# Designing a nanobody against a pit viper pyrin domain protein

The site on pyrin domain-containing protein 1 from Crotalinae poses a mixed chemical problem. Its helices expose methionine, leucine and tyrosine beside acidic side chains, with loops at the edges. A binder has to cover the greasy patches without burying polar groups unpaired. All structures and binding effects described here are computed, and none has been measured.

Target sequence: MSVSVRDYIGKVLRDLTDDEFRRFKANLRDYQVGPGYENIPRGQLQNADALTVSDLLISYYCEDYAMEVASAVLMASNCMPQAQMLLGR

Starting nanobody (VHH): QVQLQESGGGLVQAGGSLRLSCAASGTISSIFFMGWYRQAPGKERELVAGIFAYGGIYYADSVKSRFTISRDNAKNTVYLQMNSLKPEDTAVYYCAAKVLLGGVHEYWGQGTQVTVSS

Predicted structure:
């Protein structure tokens, strides 16, 4: 059974503590995205919950790149267990 | 549908270097992450270094500055240059590829032994 990338990212982000999630959003805002992409504005992230952040990741980066960005930012936020959940182990 | 062939392991003295290679074949266009994991006896497998399809790179703190991951897209091969090796780096090193196709699918190499003598 397949779960959409949006739902999977949202589920993983919901597993973070409040402090971890705030750190994740801060690092996501500052992540060096590739050419042709823009960072998600701080105003959109500030009060976004896990599902909203997942929606934003997909909207800005599409599924493939959203998985990379989410995984990389989790790693940079010292959230390795959650990054491994996205990577499948 | 992805096959991974690892090479480059062996026995080396502390302070030495090794270069691991992982050649990918099959339906490789869907790979979003390739990484090197290692497992020492009695320990859980851990992610050592990885490279994402869009170029993001990860290193575990224990190997930062000593290990370098790289990719040769023409050969569909990922390399792990391991410098300044320590006895605690002794482990079986596994290459893994993560494919995003309706979900995350994993493919693993057979593993290659790295032994660092003191």
């Amino acid at each position: 059974m397949s779960v959409s990338v949006r739902d999977y990212i949202g589920k993983v982000l919901r597993d973070l503590t409040d402090d971890e999630f705030r750190r994740f959003k801060a690092n996501l805002r500052d992540y060096q995205v590739g050419p042709g992409y823009e960072n998600i504005p701080r105003g959109q992230l500030q009060n976004a919950d896990a599902l909203t952040v997942s929606d934003l990741l997909i909207s800005y980066y599409c599924e493939d790149y959203a998985m990379e960005v989410a995984s990389a930012v989790l790693m940079a936020s010292n959230c390795m267990p959650q990054a491994q959940m996205l990577l499948g182990r | 549908q992805v096959q991974l062939q690892e090479s480059g392991g062996g026995l080396v003295q502390a302070g030495g270097s090794l270069r691991l290679s992982c050649a990918a074949s099959g339906t490789i266009s869907s790979i979003f992450f390739m990484g090197w994991y290692r497992q020492a006896p009695g320990k859980e497998r851990e992610l050592v270094a990885g490279i994402f399809a869009y170029g993001g790179i990860y290193y575990a703190d224990s190997v930062k500055s000593r290990f370098t991951i790289s990719r040769d897209n023409a050969k569909n091969t990922v390399y792990l240059q391991m410098n300044s090796l320590k006895p605690e780096d002794t482990a079986v090193y596994y290459c893994a590829a993560k494919v995003l196709l309706g979900g995350v699918h994993e493919y693993w190499g057979q593993g290659t032994q790295v032994t660092v003598s003191s």

Numbering runs sequentially along each chain rather than by an antibody scheme. Every swap is in the binder, and each mutant is made from and compared with the baseline, the best design up to that point.

## CDR1 and CDR2

The first mutant, S30A with M34T, is a better predicted binder and becomes the baseline. Neither CDR1 position holds a steady contact with the target before or after, so the contacts do not explain the gain.

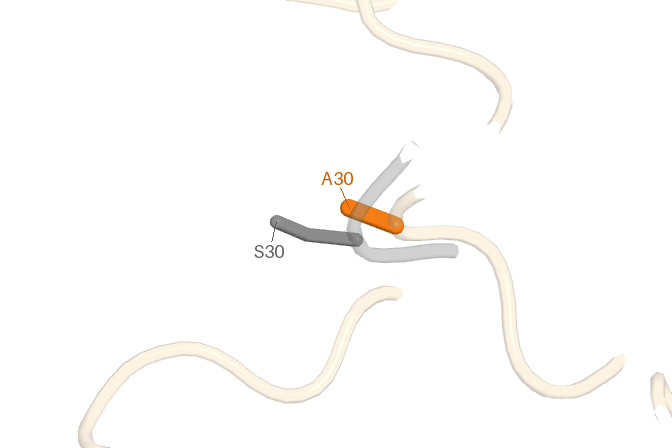
S30A, with no target residue near enough to draw; close-ups show old side chains in gray, new ones in orange and target residues in blue. In every panel, a dashed line is a polar contact in that particular model; the text follows the consensus of the predictions, so the two can differ.

With F33V and F52M, predicted affinity is much lower. In the baseline, F33 rests against target L87, while F52 covers target E68, S71, A72 and M75. The mutant has no reliable modelled placement, perhaps because a short valine and a flexible methionine cannot replace two flat rings.

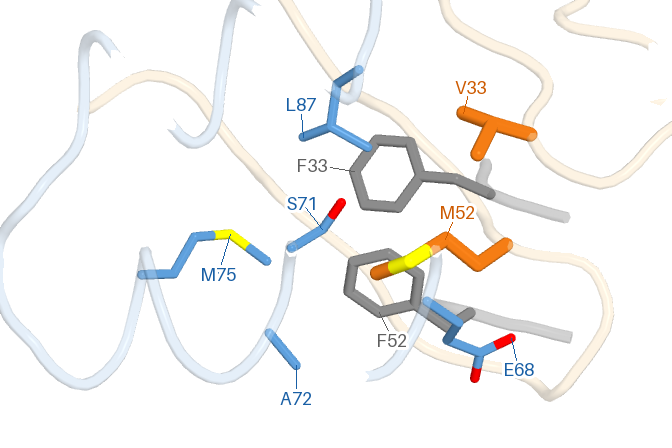
F52M and F33V with target E68, S71, A72, M75 and L87.

Pairing F52M with Y54L is predicted to diminish binding sharply. Y54 had lain against target Y37, Y65 and E68, with a backbone hydrogen bond to E68. With both CDR2 rings gone, the binder's position is again uncertain.

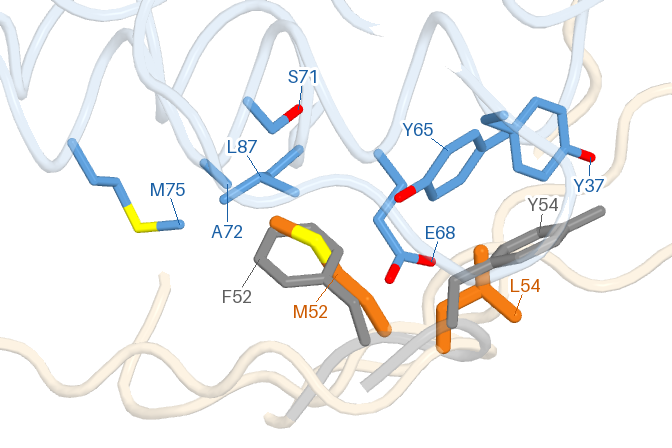
F52M and Y54L with target Y37, Y65, E68, S71, A72, M75 and L87.

## CDR3 and the target's N terminus

The L100F and V104L mutant is expected to be a stronger binder, and both swaps carry forward. Where L100 touched only target M67, F100 also reaches V3, S4, V5 and Y8. L104 keeps target L87 but lets go of G88. Binder F52 and K98 gain contact with target L87, and G102 forms a backbone-to-backbone hydrogen bond with target V3. The larger ring plausibly ties CDR3 to the N-terminal segment, though the two swaps are not tested apart.

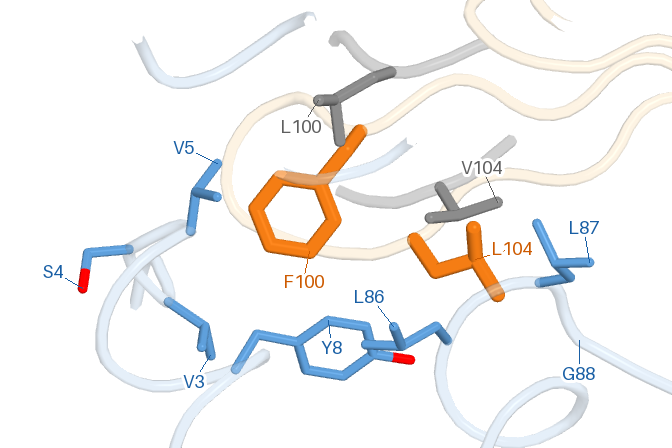
L100F and V104L with target V3, S4, V5, Y8, L86, L87 and G88.

## The central helix and the flanking contacts

F52T with G56R makes a far poorer predicted binder. F52 had bridged target E68, S71 and L87, and the G56 backbone had hydrogen-bonded to E68. Arginine might seem a natural partner for that glutamate, but alongside the small threonine it yields no dependable complex.

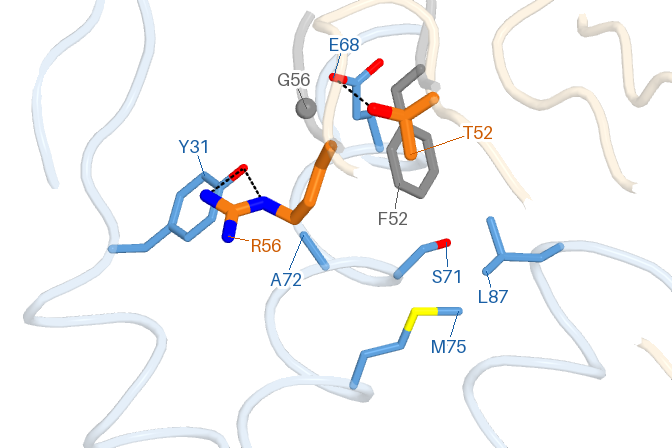
F52T and G56R with target Y31, E68, S71, A72, M75 and L87.

Predicted affinity is also much lower for Y58F with G102F. F58 covers target M75 and M80 just as the tyrosine did. F102, however, loses glycine's backbone bond to target V3 and only grazes M1, while binder F100 slips off V3. This points toward position 102, where a side chain may disturb the loop's shape.

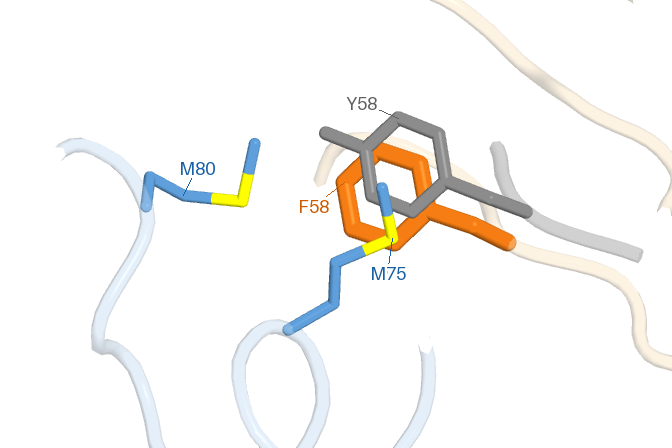
Y58F with target M75 and M80.

F32S with G56S leaves predicted affinity about unchanged, so the baseline stays. S32 gives up the ring's contacts with target M67 and L87 and merely brushes D64. S56 keeps the backbone bond to target E68 and adds side-chain bonding and contact there.

The binder also shifts: its framework Y37 and L47 engage target L87 and Q84, while Y54, K98 and F100 lose target D64, L87 and V3, respectively. Gains and losses may simply cancel.

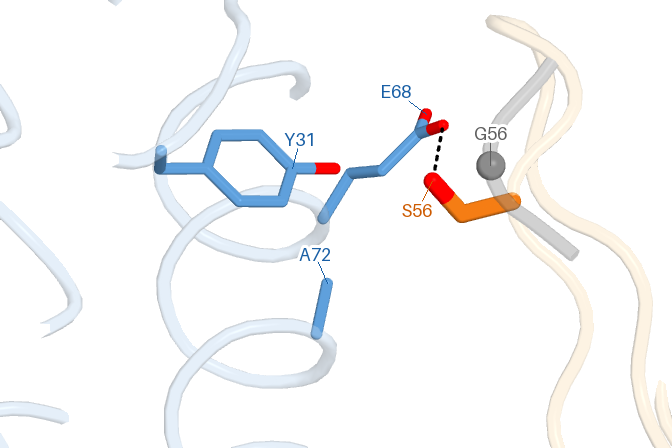
G56S with target Y31, E68 and A72.

Y58W with G102P is expected to be a much weaker binder. Tryptophan retains target M75 and M80. Proline touches target S2, but the backbone bond to V3 disappears, and binder F100 loses target V3 and S4. Proline is rigid and has no backbone NH, so it may suit a spot held by flexible glycine poorly.

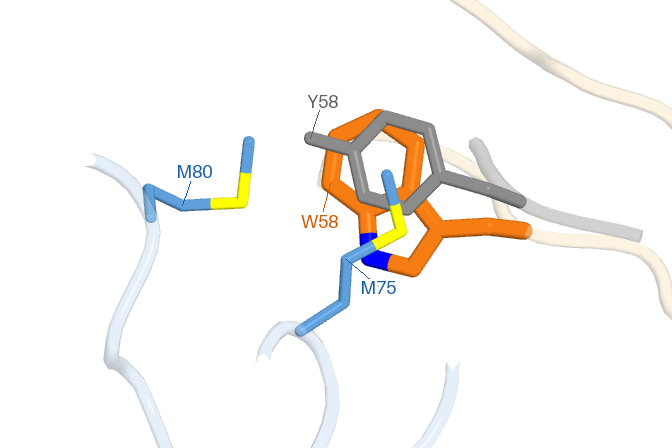
Y58W with target M75 and M80.

Combining F52V and Y58F is predicted to diminish binding greatly, and the complex cannot be placed with confidence. F58 has already proved able to reach target M75 and M80, so suspicion falls on valine, which is probably too short to span target E68, S71 and L87.

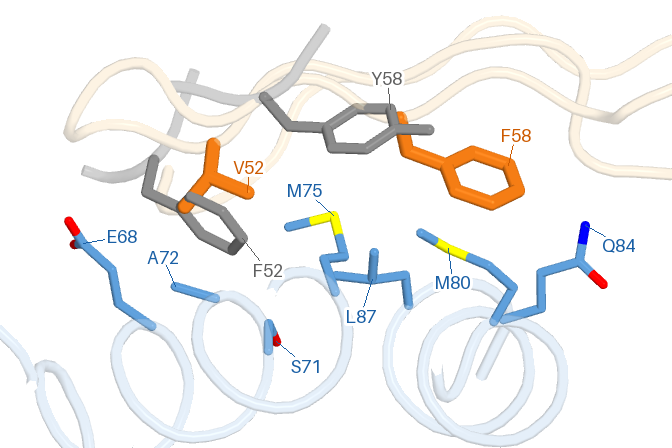
F52V and Y58F with target E68, S71, A72, M75, M80, Q84 and L87.

For F32I with F52K, predicted affinity is far lower and the binding position is unresolved. Both original rings touched target L87, with F32 also covering M67. Lysine could in principle pair with target E68, but it brings a charge to a partly hydrophobic surface.

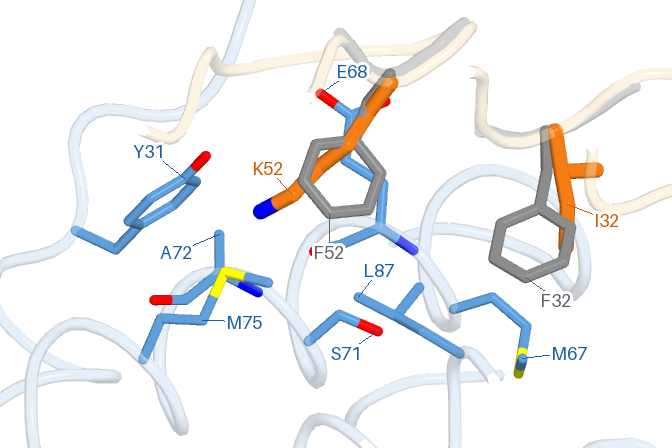
F52K and F32I, laid onto the earlier design's pose, with target Y31, M67, E68, S71, A72, M75 and L87.

F52L with Y54K gives a much poorer predicted binder, again without a trustworthy placement. Leucine keeps position 52 hydrophobic but lacks a flat face. Lysine complements the charge of target D64 and E68, yet removes the ring that lay against them and Y65.

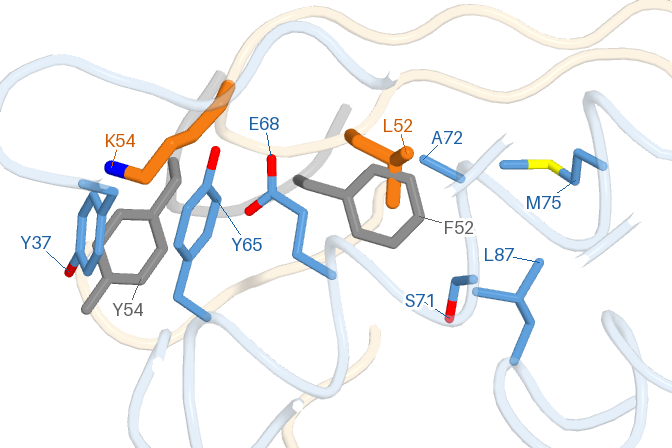
F52L and Y54K with target Y37, Y65, E68, S71, A72, M75 and L87.

The F52S and Y54R mutant is likewise expected to be a far weaker binder, with no settled position on the target. Serine removes most of the bulk that met target E68, S71 and L87. Any attraction between arginine and target D64 or E68 seems unable to make up for the missing rings.

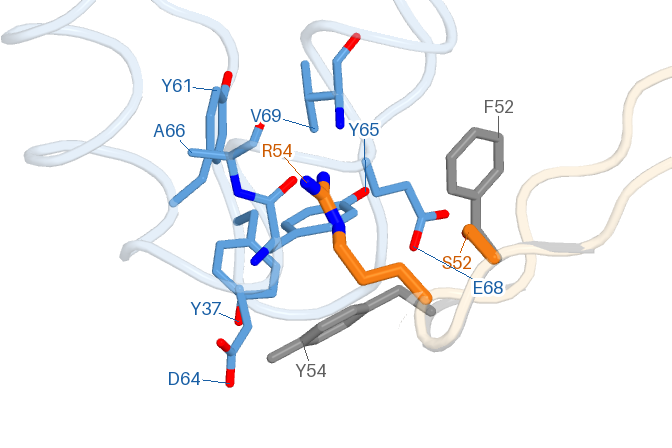
Y54R and F52S, laid onto the earlier design's pose, with target Y37, Y61, D64, Y65, A66, E68 and V69.

## Positions 54 and 100

Y54F with F100M is predicted to diminish binding severely. F54 keeps tyrosine's contacts with target D64, Y65 and E68, including the backbone bond. M100 holds only target M67, abandoning V3, S4, V5 and Y8.

Binder G102 and K98 lose their hydrogen bonds to target V3 and L87, and F52 parts from L87. New contacts from binder F33 and L47 to target M75, and from L104 to target G88, apparently do not compensate.

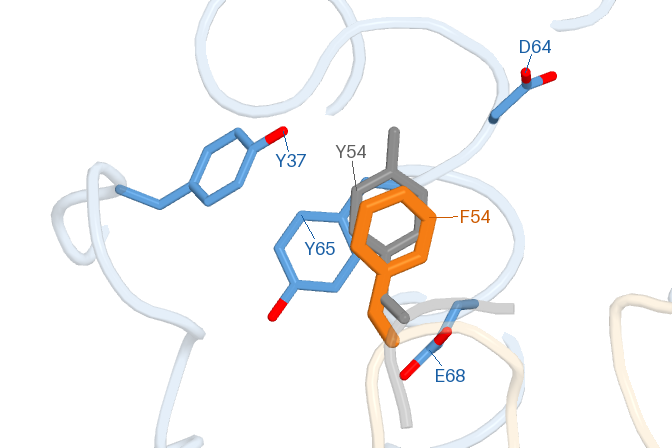
Y54F with target Y37, D64, Y65 and E68.

Y54F with F100L is also a far poorer predicted binder. F54 again preserves its contacts, but L100 reaches only target V5 and M67, and binder G102 loses its bond to target V3. Both mutants suggest that position 100 needs its ring, although the missing hydroxyl at 54 could contribute.

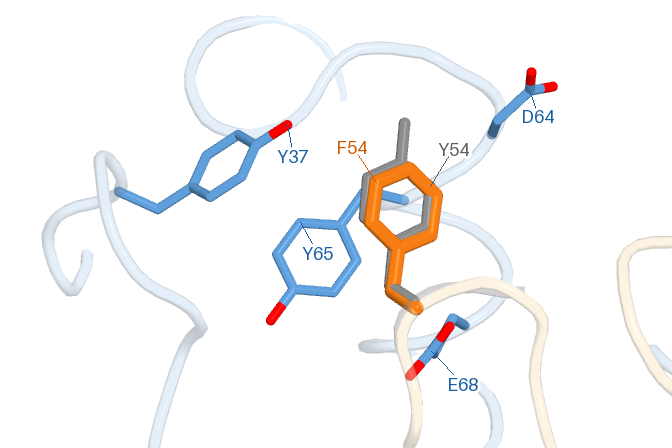
Y54F with target Y37, D64, Y65 and E68.

## The target's C terminus and the CDR1 and CDR2 rings

K98S with E106L is predicted to boost binding, and this mutant becomes the baseline. S98 retains lysine's contact with target L87 and the hydrogen bond to its backbone. E106 only skimmed target G88 and R89, whereas L106 settles against both, perhaps using the nonpolar stem of the arginine.

Binder Y37 now touches and hydrogen-bonds to target Q84, and F33 gains target M75. Meanwhile, binder F52 loses target L87, and F100 loses target V3 and M67. Neither swap can be credited alone.

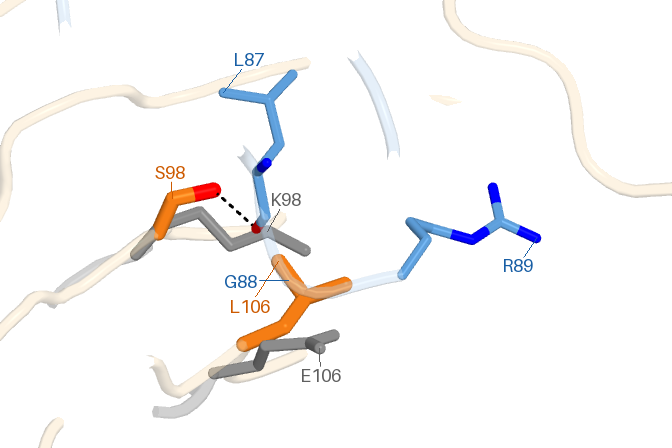
K98S and E106L with target L87, G88 and R89.

With F33M and Y54L, predicted affinity is much lower. M33 keeps target L87 but loses M75. L54 keeps target Y65 and the backbone bond to E68, but its side chain no longer covers D64 or E68. Binder Y37 and W108 also lose target R89. The nonaromatic replacements seem to cover too little surface.

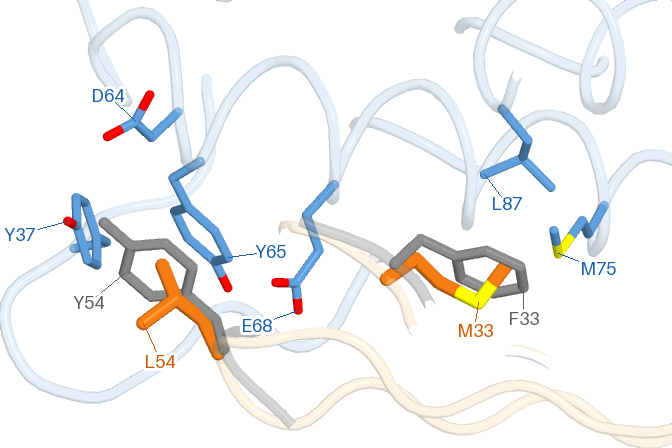
Y54L and F33M with target Y37, D64, Y65, E68, M75 and L87.

## What the target wants

The best design carries S30A, M34T, K98S, L100F, V104L and E106L. It is expected to be a far stronger binder than the start, and its interface is modelled with confidence.

Final sequence: QVQLQESGGGLVQAGGSLRLSCAASGTISAIFFTGWYRQAPGKERELVAGIFAYGGIYYADSVKSRFTISRDNAKNTVYLQMNSLKPEDTAVYYCAASVFLGGLHLYWGQGTQVTVSS

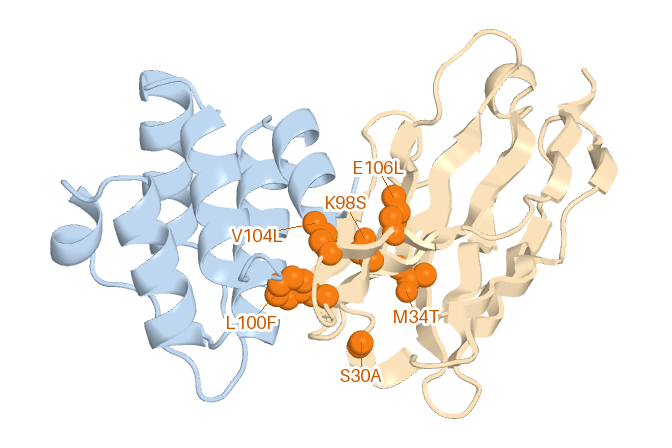
The final complex, with the target in pale blue, the binder in pale orange and side chains that differ from the start as orange spheres.

The predictions favor an aromatic core: binder F52 over target E68, S71, A72 and M75, Y54 against target D64, Y65 and E68, and F33 and Y58 around target M75. The backbones of binder 54 and 56 supply hydrogen bonds to target E68. F32 covers target M67 and L87, though serine is tolerated there when paired with G56S.

In CDR3, the predictions favor phenylalanine at 100 against the target's N-terminal segment, and glycine at 102. Serine at 98 bonds to the backbone of target L87, while leucines at 104 and 106 cover the stretch from target L86 to R89, helped by framework Y37 and W108.

They disfavor replacing F52, putting aliphatic or basic side chains at 54, shrinking F100, and placing phenylalanine or proline at 102. Each of these inferences rests on paired swaps, but together they suggest that close shape fit matters more at this site than matching its charges.